A methionine on one of the target's strands lay in the thick of this binding site, which ran across neighbouring strands and loops to a helix. The target was an NlpC/P60 family protein from Mucilaginibacter, possibly a single domain of it, and the binder was a helical minibinder of 71 residues.

Target sequence: MNLLSLLLAITINGNSFLKTDTTDYWHVAYNSKIIARYTAFDKAPIRIKKSAVKDGDILLVTYGDDTPGDAQHTGLYILGANKKRIMITTAKEGEPLKFYLNYALATQKQYHLKDLDFFYFDDKRDHFIFKLIIQ

Starting binder: QDFEEDLKEAIQDILAKFEKLGKDSPKAKKFAEIIKKLQKKGASNFDTFQVASKLFGPLFQDSSFLDLLDQ

Structure prediction before any mutation:
């Protein structure tokens, strides 16, 4: 499936986009297949069946326009109890943010988390990106 | 933004998992030794965690390791 066909499918199925409000900020890919795109207004959770997770499965989290960041260090964390930040992955400048789903599962079980709320961080800032539900 | 304490704790969590698995996995034992060497050489917590998180992937081929990590 080429990029144009994907864009057309999104436009056809999701006519809620407005010119000022349709900027993609984040893409999430499951083993190279994009499964979610997030803007400032789209907060729909990603849902993955636990029984469908295979060894070596990864999520790849990228900023949608591939704008080179000036941050030397980036990462993803999830929130635990009492706002504990639980690190999932880090990357250097120019490297993608990716993590193994089985590591996220192990972390979910260790900290007894119902849902996984993923946050981006770098040297300057952090902010929420998406919720992941594995059940 | 200062994530040094969070990174240090994440390293200890991964190291503990590799050491637990290392009782029955020479690969996990070797990975624990790699992380300890990085810490001993003074590698940053950011670099150490980046390496540690990548080493976790090769252990996913055995589902019993996931059960051990739940303990």
């Amino acid at each position: 499936m080429n990029l144009l066909s994907l864009l057309l499918a999104i436009t056809i199925n999701g006519n809620s986009f407005l010119k000022t409000d349709t900027t993609d900020y984040w893409h999430v890919a499951y083993n190279s297949k994009i499964i979610a795109r997030y803007t400032a207004f789209d907060k729909a959770p990603i849902r993955i069946k636990k029984s469908a997770v295979k060894d070596g499965d990864i999520l790849l989290v990228t900023y949608g326009d591939d704008t080179p960041g000036d941050a030397q260090h980036t990462g993803l964390y999830i929130l635990g109890a009492n706002k504990k930040r639980i690190m999932i992955t880090t990357a250097k400048e120019g490297e993608p943010l990716k993590f193994y789903l089985n590591y996220a599962l192990a972390t979910q079980k260790q900290y007894h988390l119902k849902d996984l709320d993923f946050f981006y961080f770098d040297d300057k800032r952090d902010h929420f990106i998406f919720k992941l539900i594995i059940q | 933004q200062d994530f040094e304490e969070d990174l240090k704790e994440a390293i200890q969590d991964i190291l503990a998992k590799f050491e637990k698995l290392g009782k029955d996995s020479p690969k996990a034992k070797k990975f624990a030794e790699i992380i300890k060497k990085l810490q001993k050489k003074g590698a940053s917590n950011f670099d150490t965690f980046q390496v540690a998180s990548k080493l976790f992937g090769p252990l996913f081929q055995d589902s019993s390791f996931l059960d051990l990590l739940d303990q």

All structures and binding effects were predicted by computer, not measured. Each candidate was built on the reference, the best design up to that point, and compared with it. Mutations are always in the binder, and the partners a residue contacts are always in the target.

## Candidate 1: F3R and F46T

F3, in the binder's opening loop, lay against target Y77, R85, M87, F121 and D126. F46, on helix 3, met H73, T90, A91 and K92. The candidate was predicted to bind more weakly than the reference. R3 kept F121 and formed a salt bridge with D126, but brought positive charge close to R85, while T46 reached only H73. Charge repulsion and lost ring surface could both have contributed.

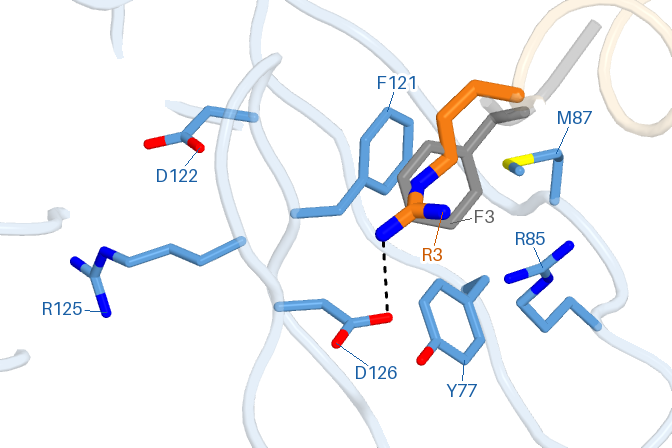
F3R near target R85, F121 and D126, with the old side chain gray, the new one orange and target residues blue. Only one of the repeated predictions is pictured each time, with dashes for its possible hydrogen bonds; a bond that most other predictions lack is treated as absent in the text.

## Candidate 2: F46L and F56H

Both phenylalanines sat on helix 3, F46 spanning target H73 and T90 to K92, and F56 resting against Y103. The variant's predicted affinity fell sharply. H56 still met Y103, whereas L46 retained only H73. Leucine may have been too small to cover this patch, though the more polar histidine could also have cost something.

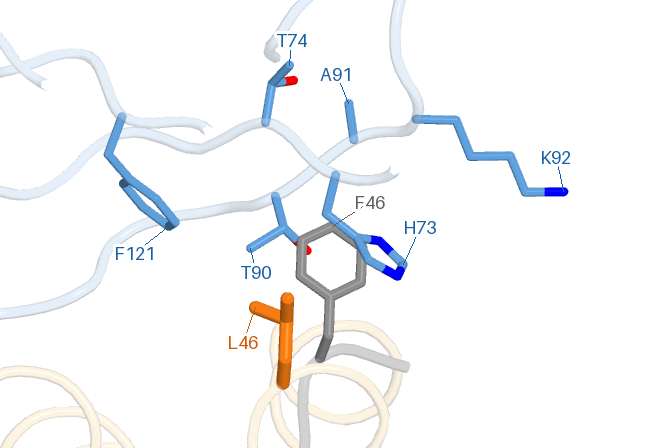
F46L beside target H73, T90, A91 and K92.

## Candidate 3: F3I and L69V

F3 occupied the patch around target M87 and F121, and L69, on helix 4, touched A106. The pair amounted to a downgrade in predicted binding. V69 still reached A106, but I3 held only R85 and F121. A branched chain probably replaced the broad ring poorly, although the two effects were not separated.

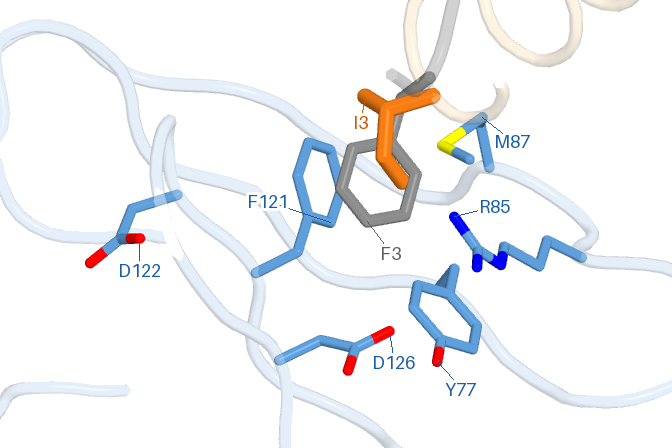
F3I among target Y77, R85, M87 and F121.

## Candidate 4: F60L and D62N

F60, on helix 3, contacted target D55, Y100, N102 and Y103, while D62, in the following loop, had no lasting partner. Compared with the reference, computed affinity was essentially unchanged. L60 kept only N102, and N62 made a backbone hydrogen bond to D55. Either the ring added little or new contacts offset its loss. The starting design remained the reference.

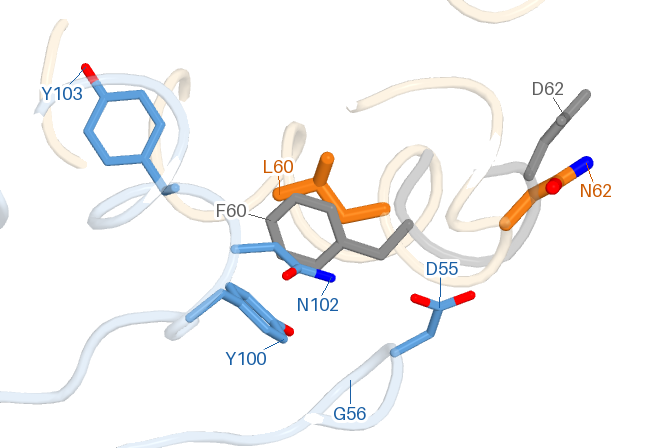
F60L and D62N near target D55, Y100, N102 and Y103.

## Candidate 5: F46L and F60A

These mutations removed the ring beside target H73 and A91 and the ring beside Y100 and Y103. This binder was expected to bind far more weakly than the reference. L46 met only H73 and T90, and A60 just grazed Y100 and N102. Both large drops so far shared F46L, which cast suspicion on that mutation.

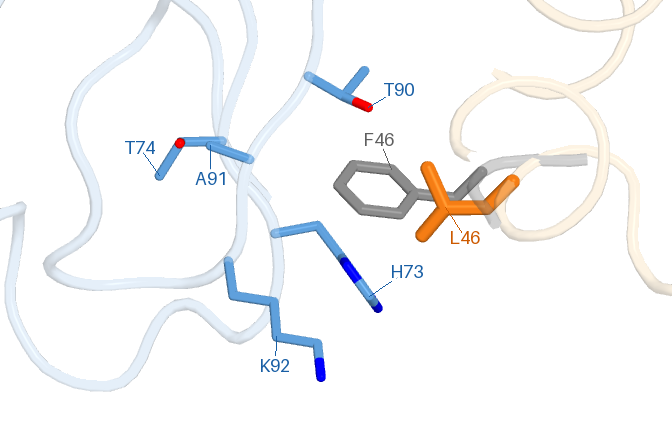
F46L next to target H73, T74, T90 and A91.

## Candidate 6: F3S and F46Y

F3 had covered target Y77 and M87, and F46 had reached A91 and K92. Predicted affinity decreased steeply. S3 hydrogen-bonded to R85 and touched F121, but left the rest of its patch. Y46 contacted H73, T90 and F121 and made a backbone hydrogen bond to T90, losing A91 and K92. With so much surface removed at position 3, the tyrosine could not be judged alone.

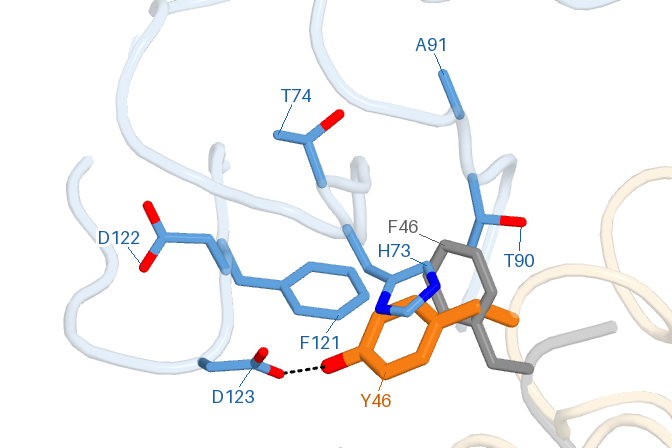
F46Y near target H73, T90 and F121.

## Candidate 7: D47Y and F60A

D47, on helix 3, formed a salt bridge with target K92, and F60 lay against Y100, Y103 and their neighbours. The combination was about neutral for modelled binding and was not carried forward. Y47 found no consistent partner, and A60 made only a backbone hydrogen bond to N102. Both the salt bridge and the ring looked dispensable, pointing further to F46L as the cause in candidate 5.

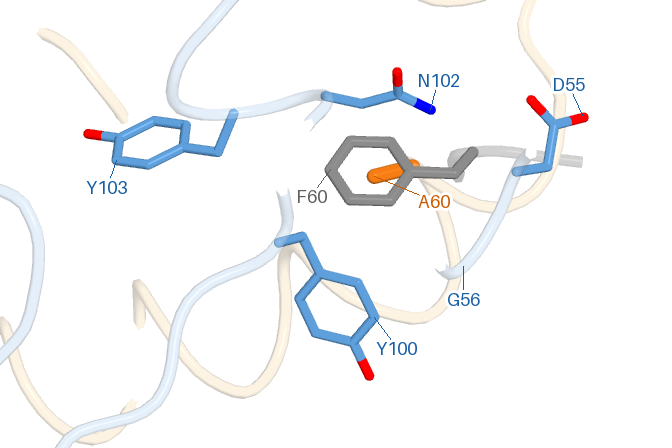
F60A near target D55, Y100, N102 and Y103.

## Candidate 8: D62E and L66Y

D62 made no persistent contact, and L66, on helix 4, touched target N102. Against the reference, the candidate showed no real change in predicted affinity, and it was set aside. E62 stayed unengaged, while Y66 traded N102 for a hydrogen bond to D55, apparently an even exchange.

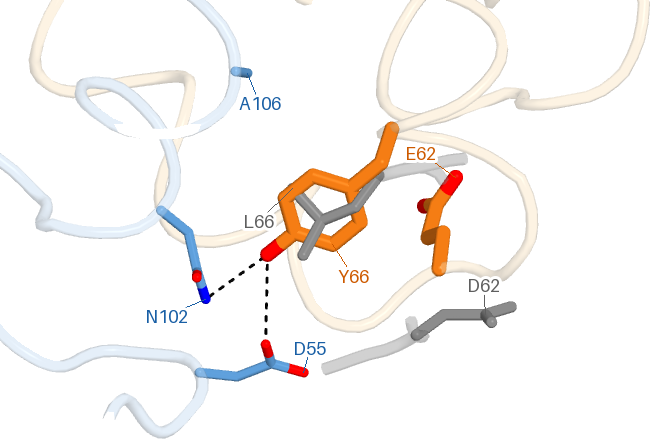
L66Y and D62E with target D55, N102 and A106.

## Candidate 9: Q1T and F49M

Q1, at the binder's tip, lay along target D123, K124 and R125. F49, on helix 3, covered the strand from M87 to T90. The candidate was computed to bind about as strongly as the reference, which stayed in place. T1 only brushed D123. M49 kept M87, I88 and T90, and binder S53 picked up T89. Flexible, nonpolar methionine seemed an adequate stand-in here.

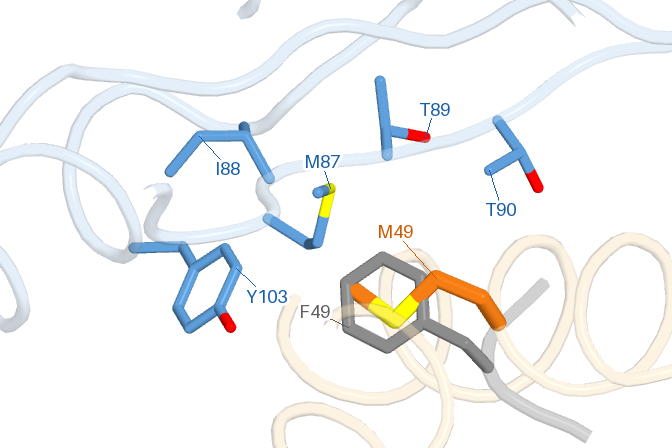
F49M along target M87, I88, T89 and T90.

## Candidate 10: F3W and K17N

F3 contacted target Y77, M87, F121 and nearby residues, and K17, on helix 1, hydrogen-bonded to Q110. Predicted affinity was roughly maintained, and neither mutation was kept. W3 met H73 and F121 and hydrogen-bonded to the backbone of D122, while N17 scarcely reached Q110. A large aromatic residue appeared workable at position 3, even with different partners.

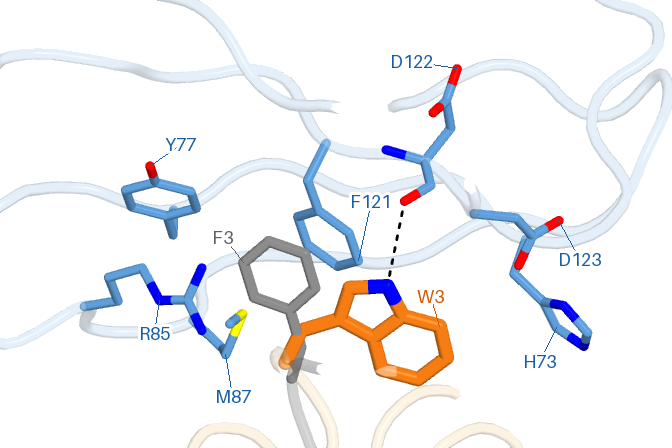
F3W near target H73, F121 and D122.

## Candidate 11: F46M and D47N

F46 lay between target H73 and K92, and D47 paired with that same lysine. Together the mutations were a large downgrade in predicted binding. The complex could not be modelled reliably, so no new contacts could explain the result. Since candidate 7 had tolerated losing D47, the missing ring was the likelier cause.

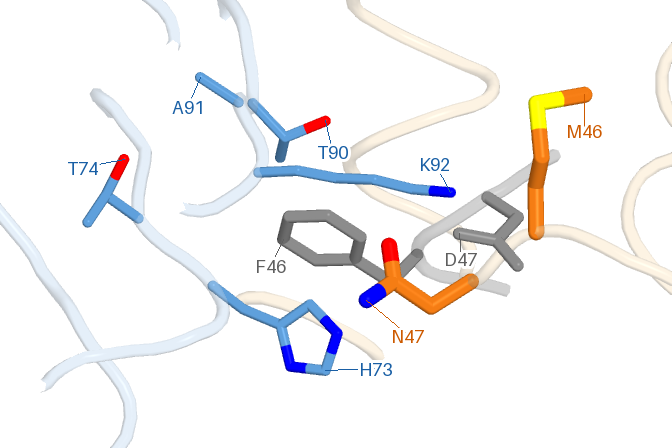
F46M and D47N, laid onto the earlier design's pose, with target H73, T90 and K92.

## Candidate 12: D2E and Q50R

D2, in the opening loop, made a backbone hydrogen bond to target R85, and Q50, on helix 3, hydrogen-bonded to E95. Relative to the reference, this binder gained predicted affinity, and it became the new reference. E2 made only glancing contact with R85. R50 formed a salt bridge with E95, lay along T90, A91 and K92, and made a backbone hydrogen bond to T90. Its reach and charge plausibly outweighed repulsion from nearby K92, though D2E may have contributed.

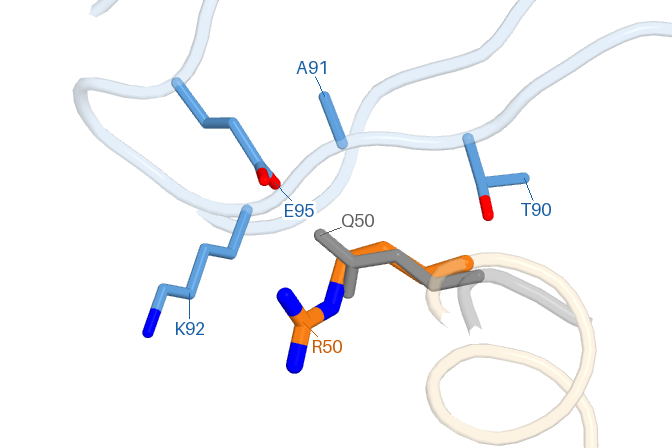
Q50R with target T90, A91, K92 and E95.

## Candidate 13: F46L and F60A

In the new reference, F46 contacted target H73, T74, T90 and A91, and F60 touched D55, Y100 and N102. The candidate was predicted to bind much more weakly. L46 kept just H73 and T90, A60 made a backbone hydrogen bond to N102, and binder R50 lost its bond to T90. As in candidate 5, leucine seemed unable to replace the ring at position 46.

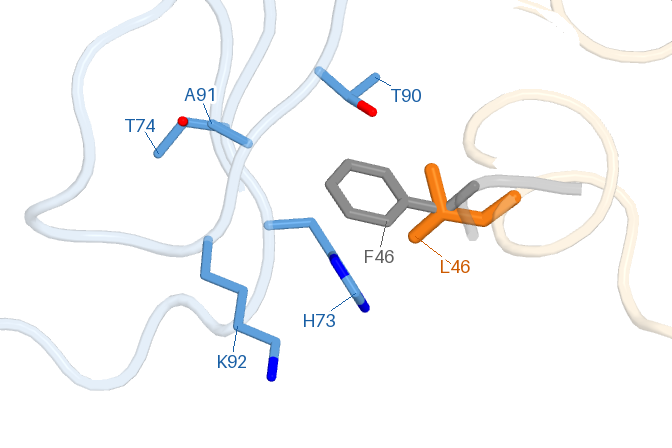
F46L among target H73, T74, T90 and A91.

## Candidate 14: E9S and F60A

E9, on helix 1, formed a salt bridge with target K84, and F60 met D55, Y100 and N102. The variant's computed affinity increased, making it the reference. S9 hydrogen-bonded to K84, and A60 lightly touched D55 and G56. Binder D13 gained contact with Y111, and binder K17 with A106. Helix 1 may have settled closer to the target's helix, but neither mutation could be credited alone.

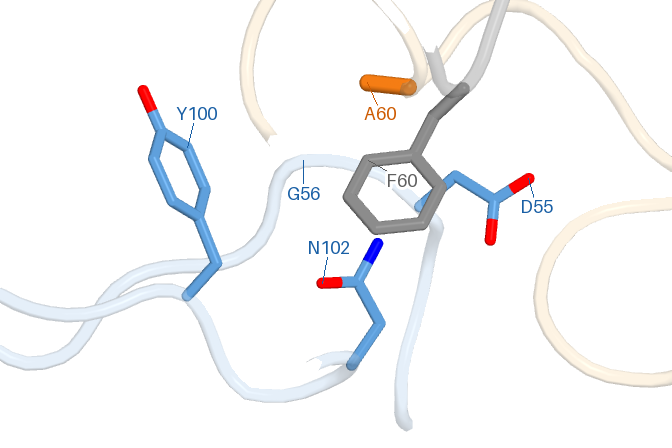
F60A near target D55, G56, Y100 and N102.

## Candidate 15: F65I and D70N

On helix 4, F65 skimmed target N102 and D70 skimmed K109. The pair was a downgrade for expected binding. I65 had no stable partner, while N70 rested against K109. Binder S9 lost its bond to K84, and binder D13 lost Y111. Removing negative charge near a lysine, or disturbing helix 1 indirectly, might have been responsible.

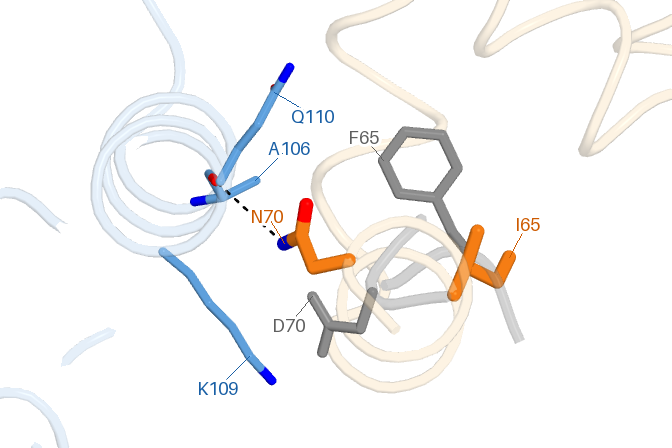
D70N and F65I with target A106, K109 and Q110, the old binder laid onto the new pose.

## Candidate 16: L69I and D70N

L69 touched target A106, and D70 lay at the fringe of K109. Compared with the reference, the binder lost predicted affinity. I69 kept A106 and N70 made a backbone hydrogen bond to K109, but binder D13 again lost its packing against Y111. D70N was common to candidates 15 and 16, suggesting that the charge mattered, although branching at position 69 had also accompanied a decline in candidate 3.

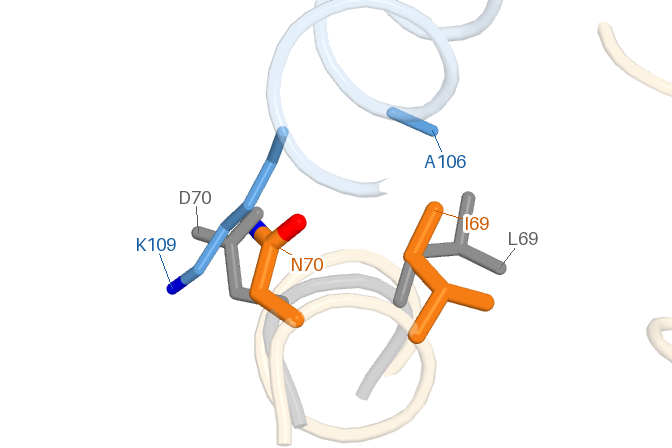
L69I and D70N beside target A106 and K109.

## The final design

The best design was candidate 14, carrying D2E, E9S, Q50R and F60A. It was predicted to bind more strongly than the start, with a confidently modelled interface.

Final binder: QEFEEDLKSAIQDILAKFEKLGKDSPKAKKFAEIIKKLQKKGASNFDTFRVASKLFGPLAQDSSFLDLLDQ

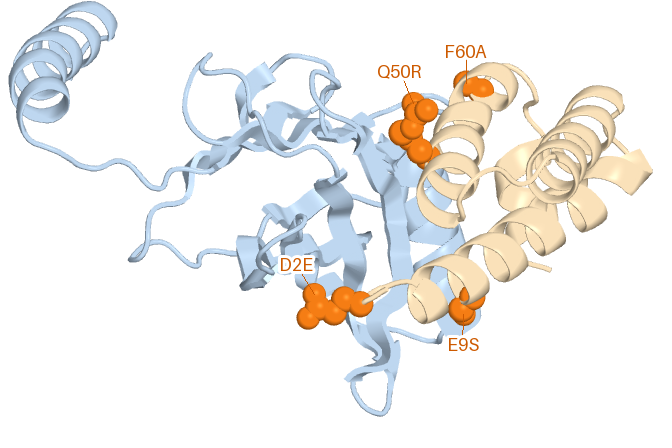
The final complex, with the target pale blue, the binder pale orange and side chains that differ from the start as orange spheres.

The predictions favored two aromatic anchors on the binder: phenylalanine at 46, against target H73, T74, T90 and A91, and phenylalanine or tryptophan at 3, beside F121. Between them, position 49 suited a bulky nonpolar residue, phenylalanine or methionine, over the M87 strand. Arginine at 50 complemented target E95, and serine at 9 with alanine at 60 accompanied added contacts between helix 1 and the target's helix. Positions 1, 47, 62 and 66 seemed permissive.

Because mutations came in pairs, these assignments remained inferences. The predictions argued most strongly against replacing F46, and also against small, aliphatic or positive residues at 3. More tentatively, they favored keeping leucine at 69, against target A106, and a negative charge at 70, near K109.